User: The target is FliT, the flagella biosynthesis chaperone for FliD, from Shewanella.

Target sequence: MDYSLAEINDINSKLMFIIDKIEKSKPEDEVVSDLVSELHLLTKTRQKLLHALVSDTNFTDREVLEQQFDLTQTLIKQSRKIMDFRQSLLQAGNTTKRQINVYKAIDSNR

Starting nanobody: QVQLVESGGALVQPGGSLRLSCAASGFTVSTSVMRWYRQAPGKEREWVATILGKKSYTAYEDSVKGRFTISRDDARNTVYLQMNSLKPEDTAVYYCAKGDMIGPSPTGVDSWGQGTQVTVSS

The predicted pose of the binder on its target:
């Protein structure tokens, strides 16, 4: 087995479990921020390894690469759903805080 | 309407083989993340195998690697689980599941089949 492919498969397993933990957690939980950061890091690492594997002239198993690209599309869809949901929650919280701060500033000048 | 119908569960002896089928309707299996789960008495459902994508990316739970094979017939819209070298600890109700590519937990499953009983006993 190619060394890079073994690393990619290990990352695939880790990504599955991280996504599972995010889905089981409450969105406001502090651990979710750490899990999302790790998801992002592992996704970037995975893509670097895939690019290296594609460039490896000794690696010729095109079907394995196509299978990994199928998983990539699924991971992108799932990561987008996670990020969209978190962004919506953060924007709602920030809007509320800004409205409160505006009222406090007005009250102080009175 | 999404439906998943499992079949092929049976009583088999240790070391035997069995092939489960999951006939799907209401969606296309080749564009979905398809999985097998199993549930032994008194235990939670556990992930067994996943198949996804046009070129059939597959992944397996450690205890079944090398013994079980997930596959798909896109023309029949059917997913299979070939189970070889069966052991008593493989005894469970086996479920076909449809969902997004999300971790092994059953909480991300959109649709379940009714299950098919596999019993491995001498």
């Amino acid at each position: 087995m190619d060394y890079s492919l073994a690393e990619i498969n290990d990352i695939n397993s880790k990504l599955m479990f991280i996504i599972d933990k995010i889905e089981k957690s409450k969105p406001e939980d502090e651990v979710v921020s750490d899990l999302v950061s790790e998801l992002h890091l592992l996704t970037k690492t995975r893509q670097k390894l895939l690019h290296a594997l594609v460039s490896d002239t000794n690696f010729t198993d095109r079907e394995v690469l196509e299978q990994q690209f199928d998983l990539t599309q699924t991971l992108i869809k799932q990561s987008r759903k996670i990020m969209d949901f978190r962004q919506s929650l953060l924007q709602a919280g920030n809007t509320t805080k800004r409205q409160i701060n505006v009222y406090k500033a007005i009250d102080s000048n009175r | 309407q999404v439906q998943l119908v499992e079949s092929g569960g049976a009583l088999v002896q240790p070391g035997g083989s069995l092939r489960l089928s999951c006939a799907a309707s209401g969606f296309t299996v080749s564009t979905s993340v398809m999985r097998w789960y199993r549930q032994a008495p008194g235990k939670e459902r556990e992930w067994v195998a996943t198949i996804l994508g046009k070129k059939s990316y597959t992944a397996y739970e450690d205890s079944v690697k090398g013994r079980f094979t997930i596959s798909r017939d896109d023309a029949r819209n059917t997913v299979y689980l070939q189970m070889n070298s069966l052991k008593p600890e493989d005894t469970a109700v086996y479920y076909c599941a449809k969902g997004d590519m999300i971790g092994p937990s059953p909480t991300g499953v959109d649709s379940w089949g009714q299950g098919t009983q596999v019993t491995v006993s001498s």

All structures and effects here come from comparing computed models of the complex, not from measurement.

What does G53D in the nanobody's CDR2 do?

Reply: It is expected to reduce affinity sharply. Gly53 only grazes the target's Asp70, and with aspartate there the model cannot place the nanobody reliably. Crowding or repulsion between the two acids could be responsible. The starting design remains the baseline.

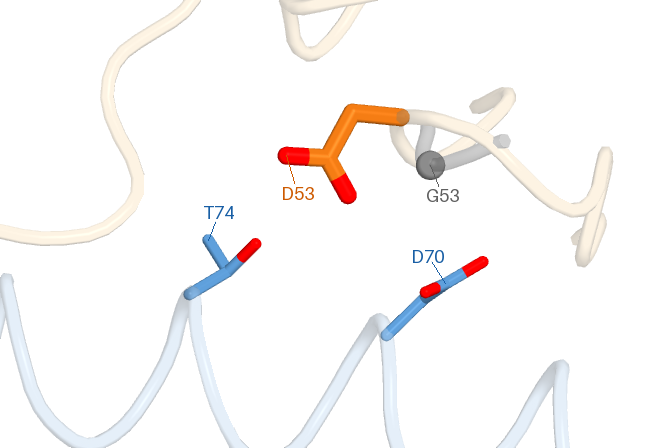
G53D on the baseline pose near target Asp70 and Thr74, with the old residue gray, the new one orange and the target's residues blue. Each close-up shows one of several predicted models, with close polar atoms joined by dashes; the text goes by what most predictions agree on, which may be fewer bonds.

User: What about K55E in CDR2 with P104H in CDR3?

Reply: This candidate is much less likely to bind, by the model. Lys55 forms a salt bridge with the target's Glu66, while Pro104 rests against its Met16, Phe17 and Asp20. No dependable pose emerges after the change. Reversing the charge and replacing the rigid proline could each be costly.

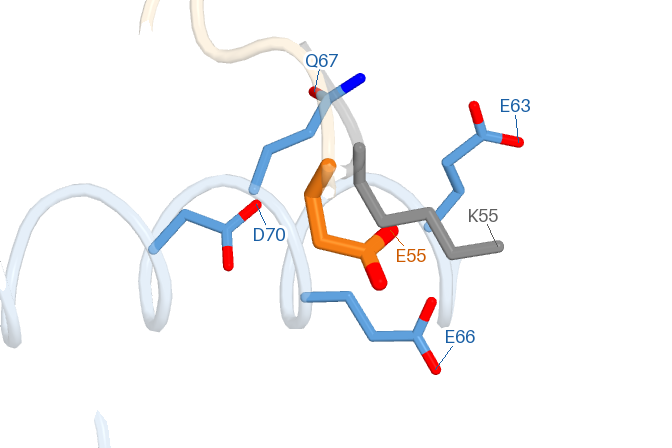
K55E on the baseline pose, with target Glu63, Glu66, Gln67 and Asp70.

User: And K54H, in CDR2?

Reply: It is expected to hurt badly. Lys54 hydrogen-bonds to the target's Asp70 through its backbone, which histidine could also do, yet the complex becomes uncertain. The contacts don't explain this.

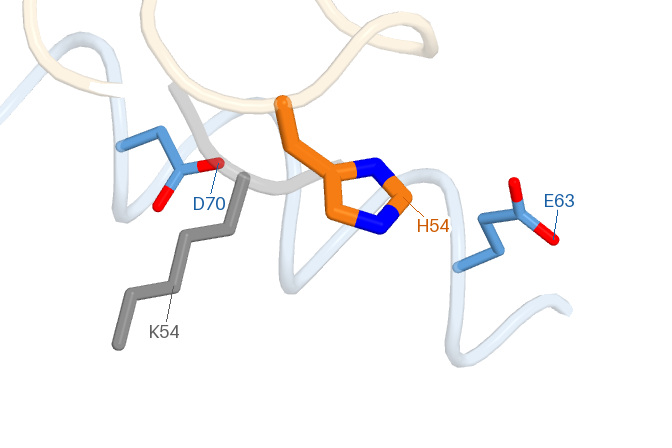
K54H on the baseline pose, with target Glu63 and Asp70.

User: How does T107D in CDR3 fare?

Reply: Predicted affinity falls steeply. Thr107 lightly touches the target's Asp20, Glu23 and Lys24, and the mutant has no clear placement. An added acid is probably unwelcome beside two others.

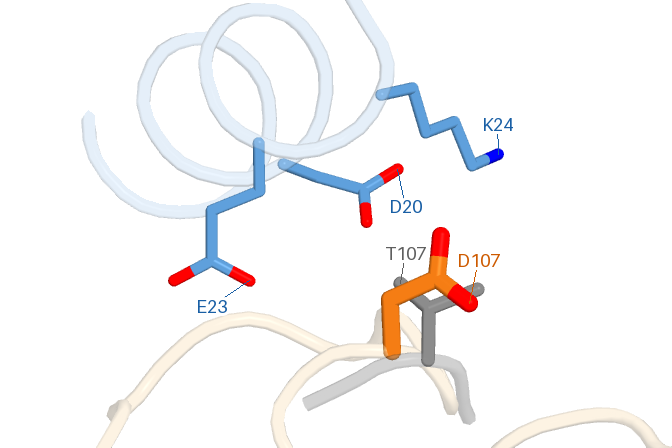
T107D on the baseline pose, with target Asp20, Glu23 and Lys24.

User: Suppose CDR2 takes K55F and S56D together.

Reply: Binding becomes far less likely, by the model, which finds no convincing pose. Phenylalanine cannot keep Lys55's salt bridge to the target's Glu66, and Ser56, which skims target Gln67 and Asp70, turns acidic. Either mutation could be responsible.

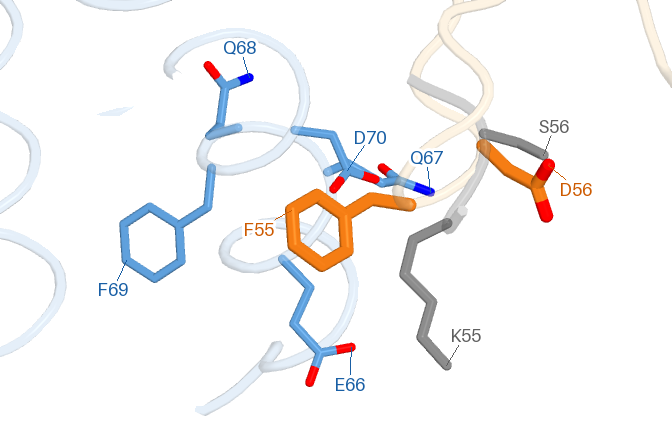
K55F and S56D on the baseline pose, with target residues Glu66 through Asp70.

User: What happens with M101Y and T107Q in CDR3?

Reply: The pair is expected to enhance affinity, and it becomes the baseline. Met101 hardly reaches the target's Gln78, whereas Tyr101 lies against target Ile19 and Glu23 and hydrogen-bonds to Asp20. Gln107, like the threonine, stays at the fringe. Elsewhere, the binder's Ile102 gains contact with target Thr74, and its Asp100 loses a salt bridge to target Lys81. The tyrosine's contacts may account for the gain, but neither mutation is isolated.

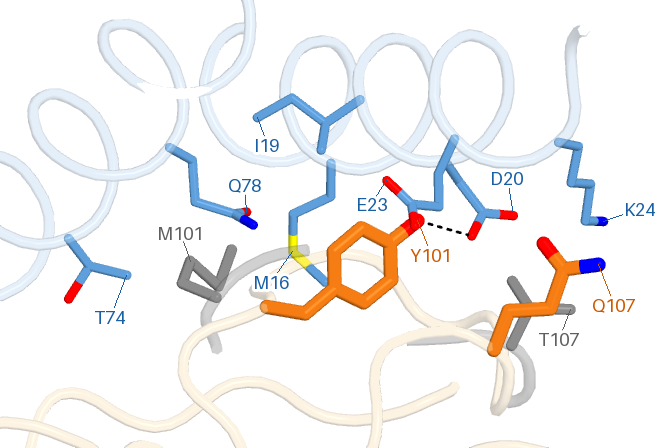
M101Y and T107Q, with target residues including Ile19, Asp20, Glu23 and Gln78.

User: From there, what do G53S and K55G do in CDR2?

Reply: They are expected to hurt severely. Serine adds bulk near the target's Asp70, and glycine removes the side chain that meets its Glu66 and Gln67. The nanobody's position is no longer well defined, perhaps also because moving a glycine changes the shapes the loop prefers.

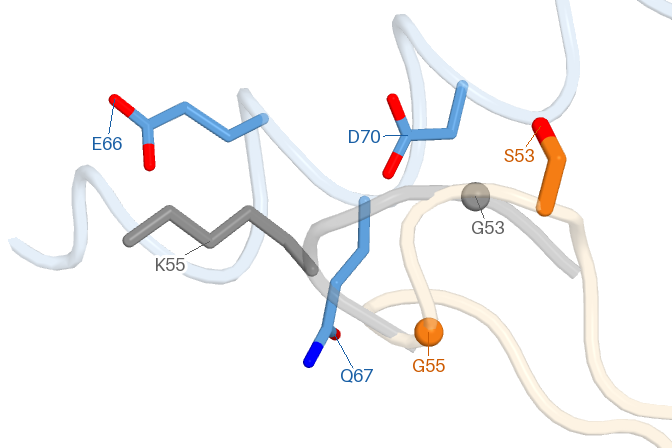
G53S and K55G on the baseline pose, with target Glu66, Gln67 and Asp70.

User: And Y57L, further along CDR2?

Reply: A large loss of affinity is predicted. Tyr57 lies against the target's Gln67 and Leu71, and the leucine candidate has no trustworthy pose. Leucine is hydrophobic too, so the ring's reach or flat shape seems to matter.

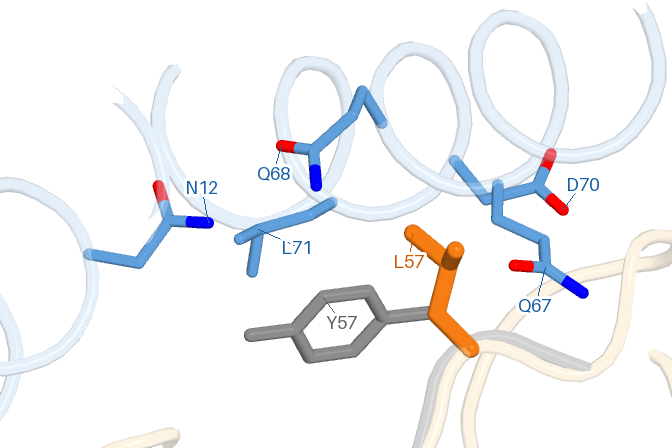
Y57L on the baseline pose, with target residues including Asn12, Gln67 and Leu71.

User: How about L52F with Y57E, in the same loop?

Reply: By the model, this candidate is far less likely to bind. Leu52 fits against the target's Asp70 and Leu71, and Tyr57 shares that leucine. The new complex is too uncertain to read, but phenylalanine may be too bulky, and glutamate puts a charge beside a nonpolar surface.

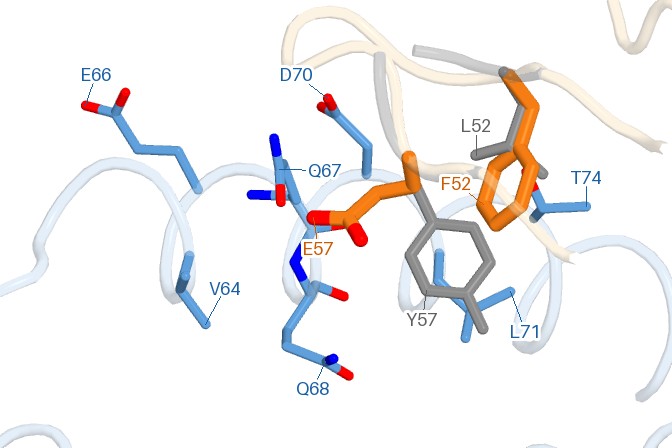
L52F and Y57E on the baseline pose, with target residues including Gln67, Asp70 and Leu71.

User: What if L52F is paired with Y57F?

Reply: That is also expected to reduce affinity greatly. The original residues together cover the target's Gln67, Asp70 and Leu71, and the replacements yield no reliable pose even with a ring kept at 57. Suspicion falls on Phe52, although the missing hydroxyl could contribute.

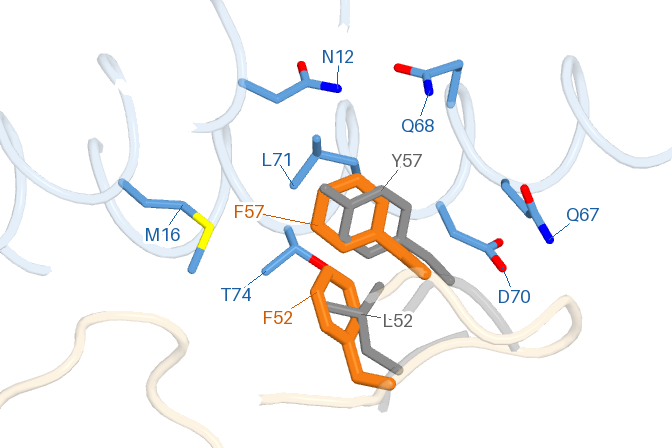
L52F and Y57F, with target residues including Gln67, Asp70, Leu71 and Thr74.

User: What does Y101G do in CDR3?

Reply: It is expected to help, so Gly101 joins Gln107 in the baseline. The tyrosine's contacts with target Ile19, Asp20 and Glu23 disappear, and glycine merely brushes target Thr74 and Gln78. The binder's Ile102 also loses its packing against those two, and its Ser105 loses a backbone hydrogen bond to target Asp20. These losses don't explain the gain. Glycine may let the loop adopt a less strained shape.

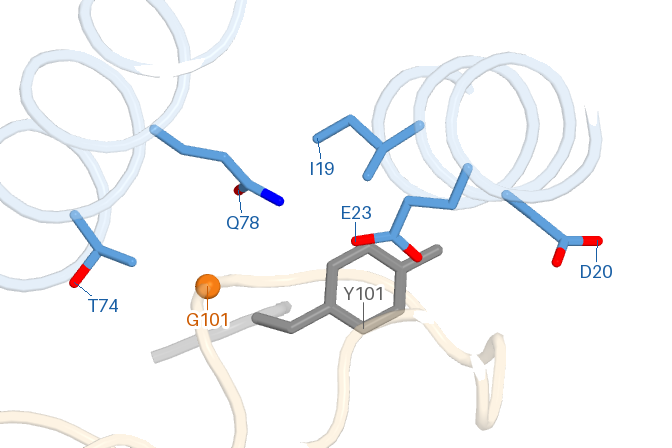
Y101G, with target Ile19, Asp20, Glu23, Thr74 and Gln78.

User: Back in CDR2, what about L52I and G53K?

Reply: Modelled affinity drops a long way. In this baseline Leu52 touches the target's Asp70, Leu71 and Thr74, and isoleucine keeps the first two but loses Thr74. Lys53 presses against target Asp70, which glycine only grazes. Isoleucine's different branching may fit poorly, or position 53 may need glycine's backbone freedom.

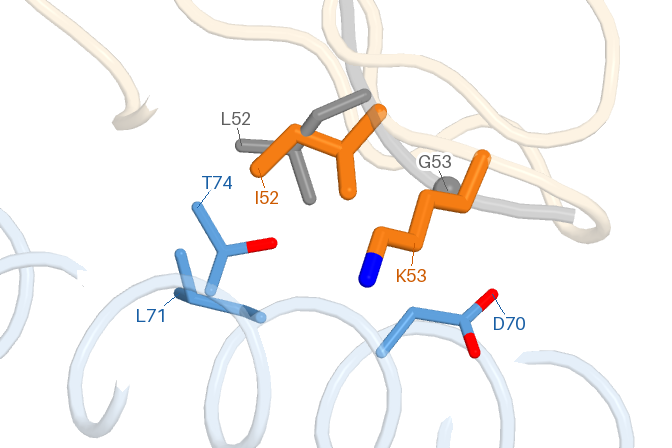
L52I and G53K, with target Asp70, Leu71 and Thr74.

User: And L52F combined with S105R in CDR3?

Reply: Together they are expected to hurt a great deal. Leu52 sits against target Asp70, Leu71 and Thr74, and Ser105 against target Glu23. With both enlarged, the model settles on no credible arrangement, and either site could be overfilled.

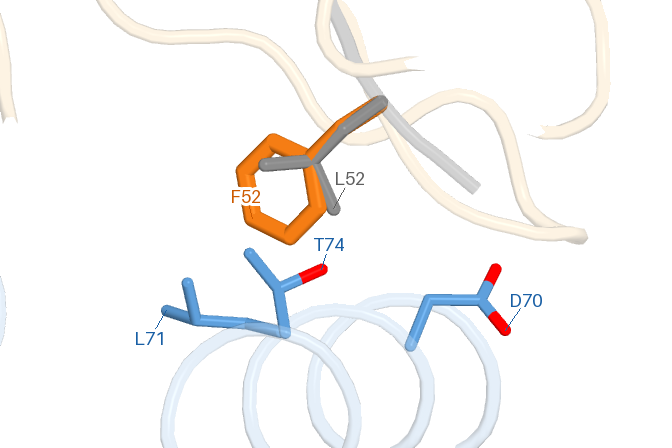
L52F on the baseline pose, with target Asp70, Leu71 and Thr74.

User: What comes of V33Y in CDR1 with S56Q in CDR2?

Reply: The model makes this candidate much less likely to bind. Tyr33 leans on the target's Thr74, which valine scarcely reaches, while Gln56 remains marginal near target Gln67. Meanwhile the binder's Leu52 loses its hold on target Asp70, Leu71 and Thr74. The tyrosine may gain its contact by prying Leu52 away.

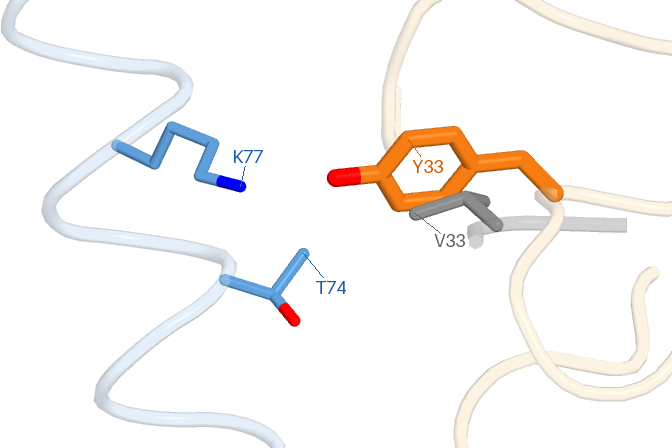
V33Y, with target Thr74 and Lys77.

User: How do Y57S in CDR2 and G101T in CDR3 compare with the baseline?

Reply: They are expected to weaken binding considerably. Here Tyr57 hydrogen-bonds to the target's Asn12 and covers its Gln67 and Leu71, whereas serine makes no lasting contact. The nanobody shifts, and Thr101 meets target Lys24 and Ser25, away from glycine's place near Thr74 and Gln78. The binder's Leu52 leaves target Asp70 and Leu71, and its Lys55 loses a backbone hydrogen bond to target Gln67. Removing the ring plausibly unseats CDR2, though threonine may also redirect CDR3.

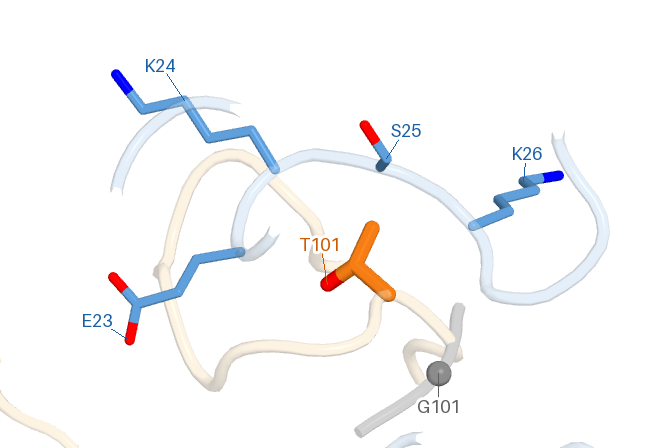
G101T, with the old binder laid onto the new pose, beside target Glu23, Lys24, Ser25 and Lys26.

User: What about K55Y and Y57F in CDR2?

Reply: This candidate is more likely to bind, by the model, and both mutations enter the baseline. Tyr55 gives up the salt bridge to the target's Glu66, but lies along target Glu66, Gln67 and now Asp70, keeping the backbone hydrogen bonds to the latter two. Phe57 loses the hydrogen bond to target Asn12 and adds Gln68 to its contacts with Gln67 and Leu71.

Broader packing along this helix seems to outweigh the lost polar bonds, though neither mutation can take sole credit. That Phe57 is tolerated here also points to Phe52 as the problem in their earlier pairing, albeit on a different baseline.

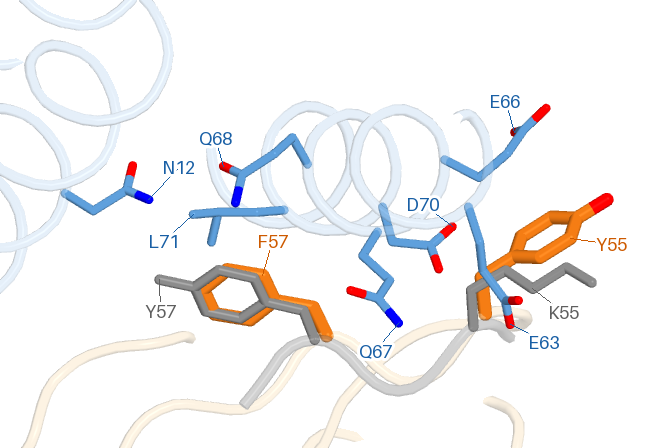
K55Y and Y57F, with target residues including Asn12, Glu66, Gln67, Gln68, Asp70 and Leu71.

User: What does S105R in CDR3 do alone?

Reply: It is expected to cut affinity sharply. Ser105 sits against the target's Glu23, and with arginine the placement becomes unreliable. Although the opposite charges could attract, there may be no room for so long a side chain. This mutation might therefore explain its earlier result with L52F unaided.

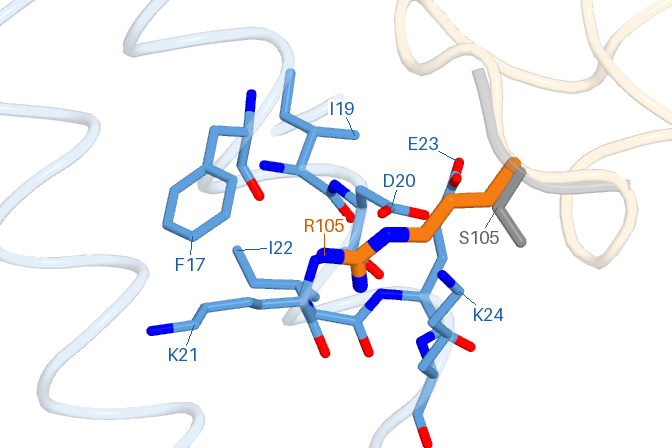
S105R on the baseline pose, with target residues including Asp20, Glu23 and Lys24.

User: And Y55G with S56G in CDR2?

Reply: The prediction is that they hurt substantially. Gly55 keeps the backbone hydrogen bonds to the target's Gln67 and Asp70 but loses the tyrosine's packing against them and Glu66. Position 56 remains a glancing contact. The backbone bonds appear insufficient by themselves, and adjacent glycines may also make the loop too floppy.

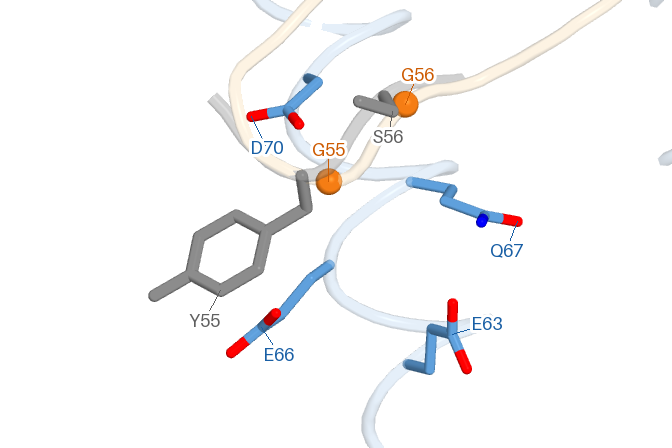
Y55G and S56G, with target Glu63, Glu66, Gln67 and Asp70.

User: Which design comes out best overall?

Reply: The one carrying K55Y, Y57F, M101G and T107Q. By the model, it is far more likely to bind than the start, and its interface is predicted with confidence.

Its sequence: QVQLVESGGALVQPGGSLRLSCAASGFTVSTSVMRWYRQAPGKEREWVATILGKYSFTAYEDSVKGRFTISRDDARNTVYLQMNSLKPEDTAVYYCAKGDGIGPSPQGVDSWGQGTQVTVSS

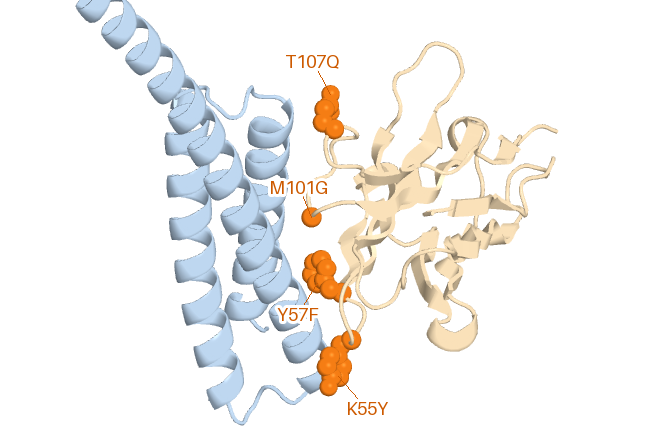
The whole final complex, with the target pale blue, the binder pale orange and the side chains that differ from the start as orange spheres.

User: What does this target want from a binder?

Reply: The predictions favor a CDR2 that fits closely along the target's helix from Glu66 to Thr74. That means leucine at binder position 52, an aromatic ring at 57 over target Gln67 and Leu71, and a substantial side chain at 55, with Tyr55 and Phe57 the best pairing seen. The backbones of binder residues 54 and 55 hydrogen-bond to target Asp70, and Gly53 and Lys54 are best retained.

In CDR3, the favored design sets Ile102 against target Met16 and Leu71, with a backbone hydrogen bond to Gln78, and Pro104 against target Met16 and Asp20. The binder's framework Trp47 also meets that methionine, while its Ser105 and Gln107 rest on target Glu23. Glycine is preferred to tyrosine at 101 despite touching less.

The predictions disfavor new acids near the target's Asp20, Glu23, Glu66 and Asp70, arginine at binder position 105, and loss of the ring at 57. They also argue against extra bulk at 33, 52 or 53 and glycine at 55, though most of that evidence comes from paired mutations.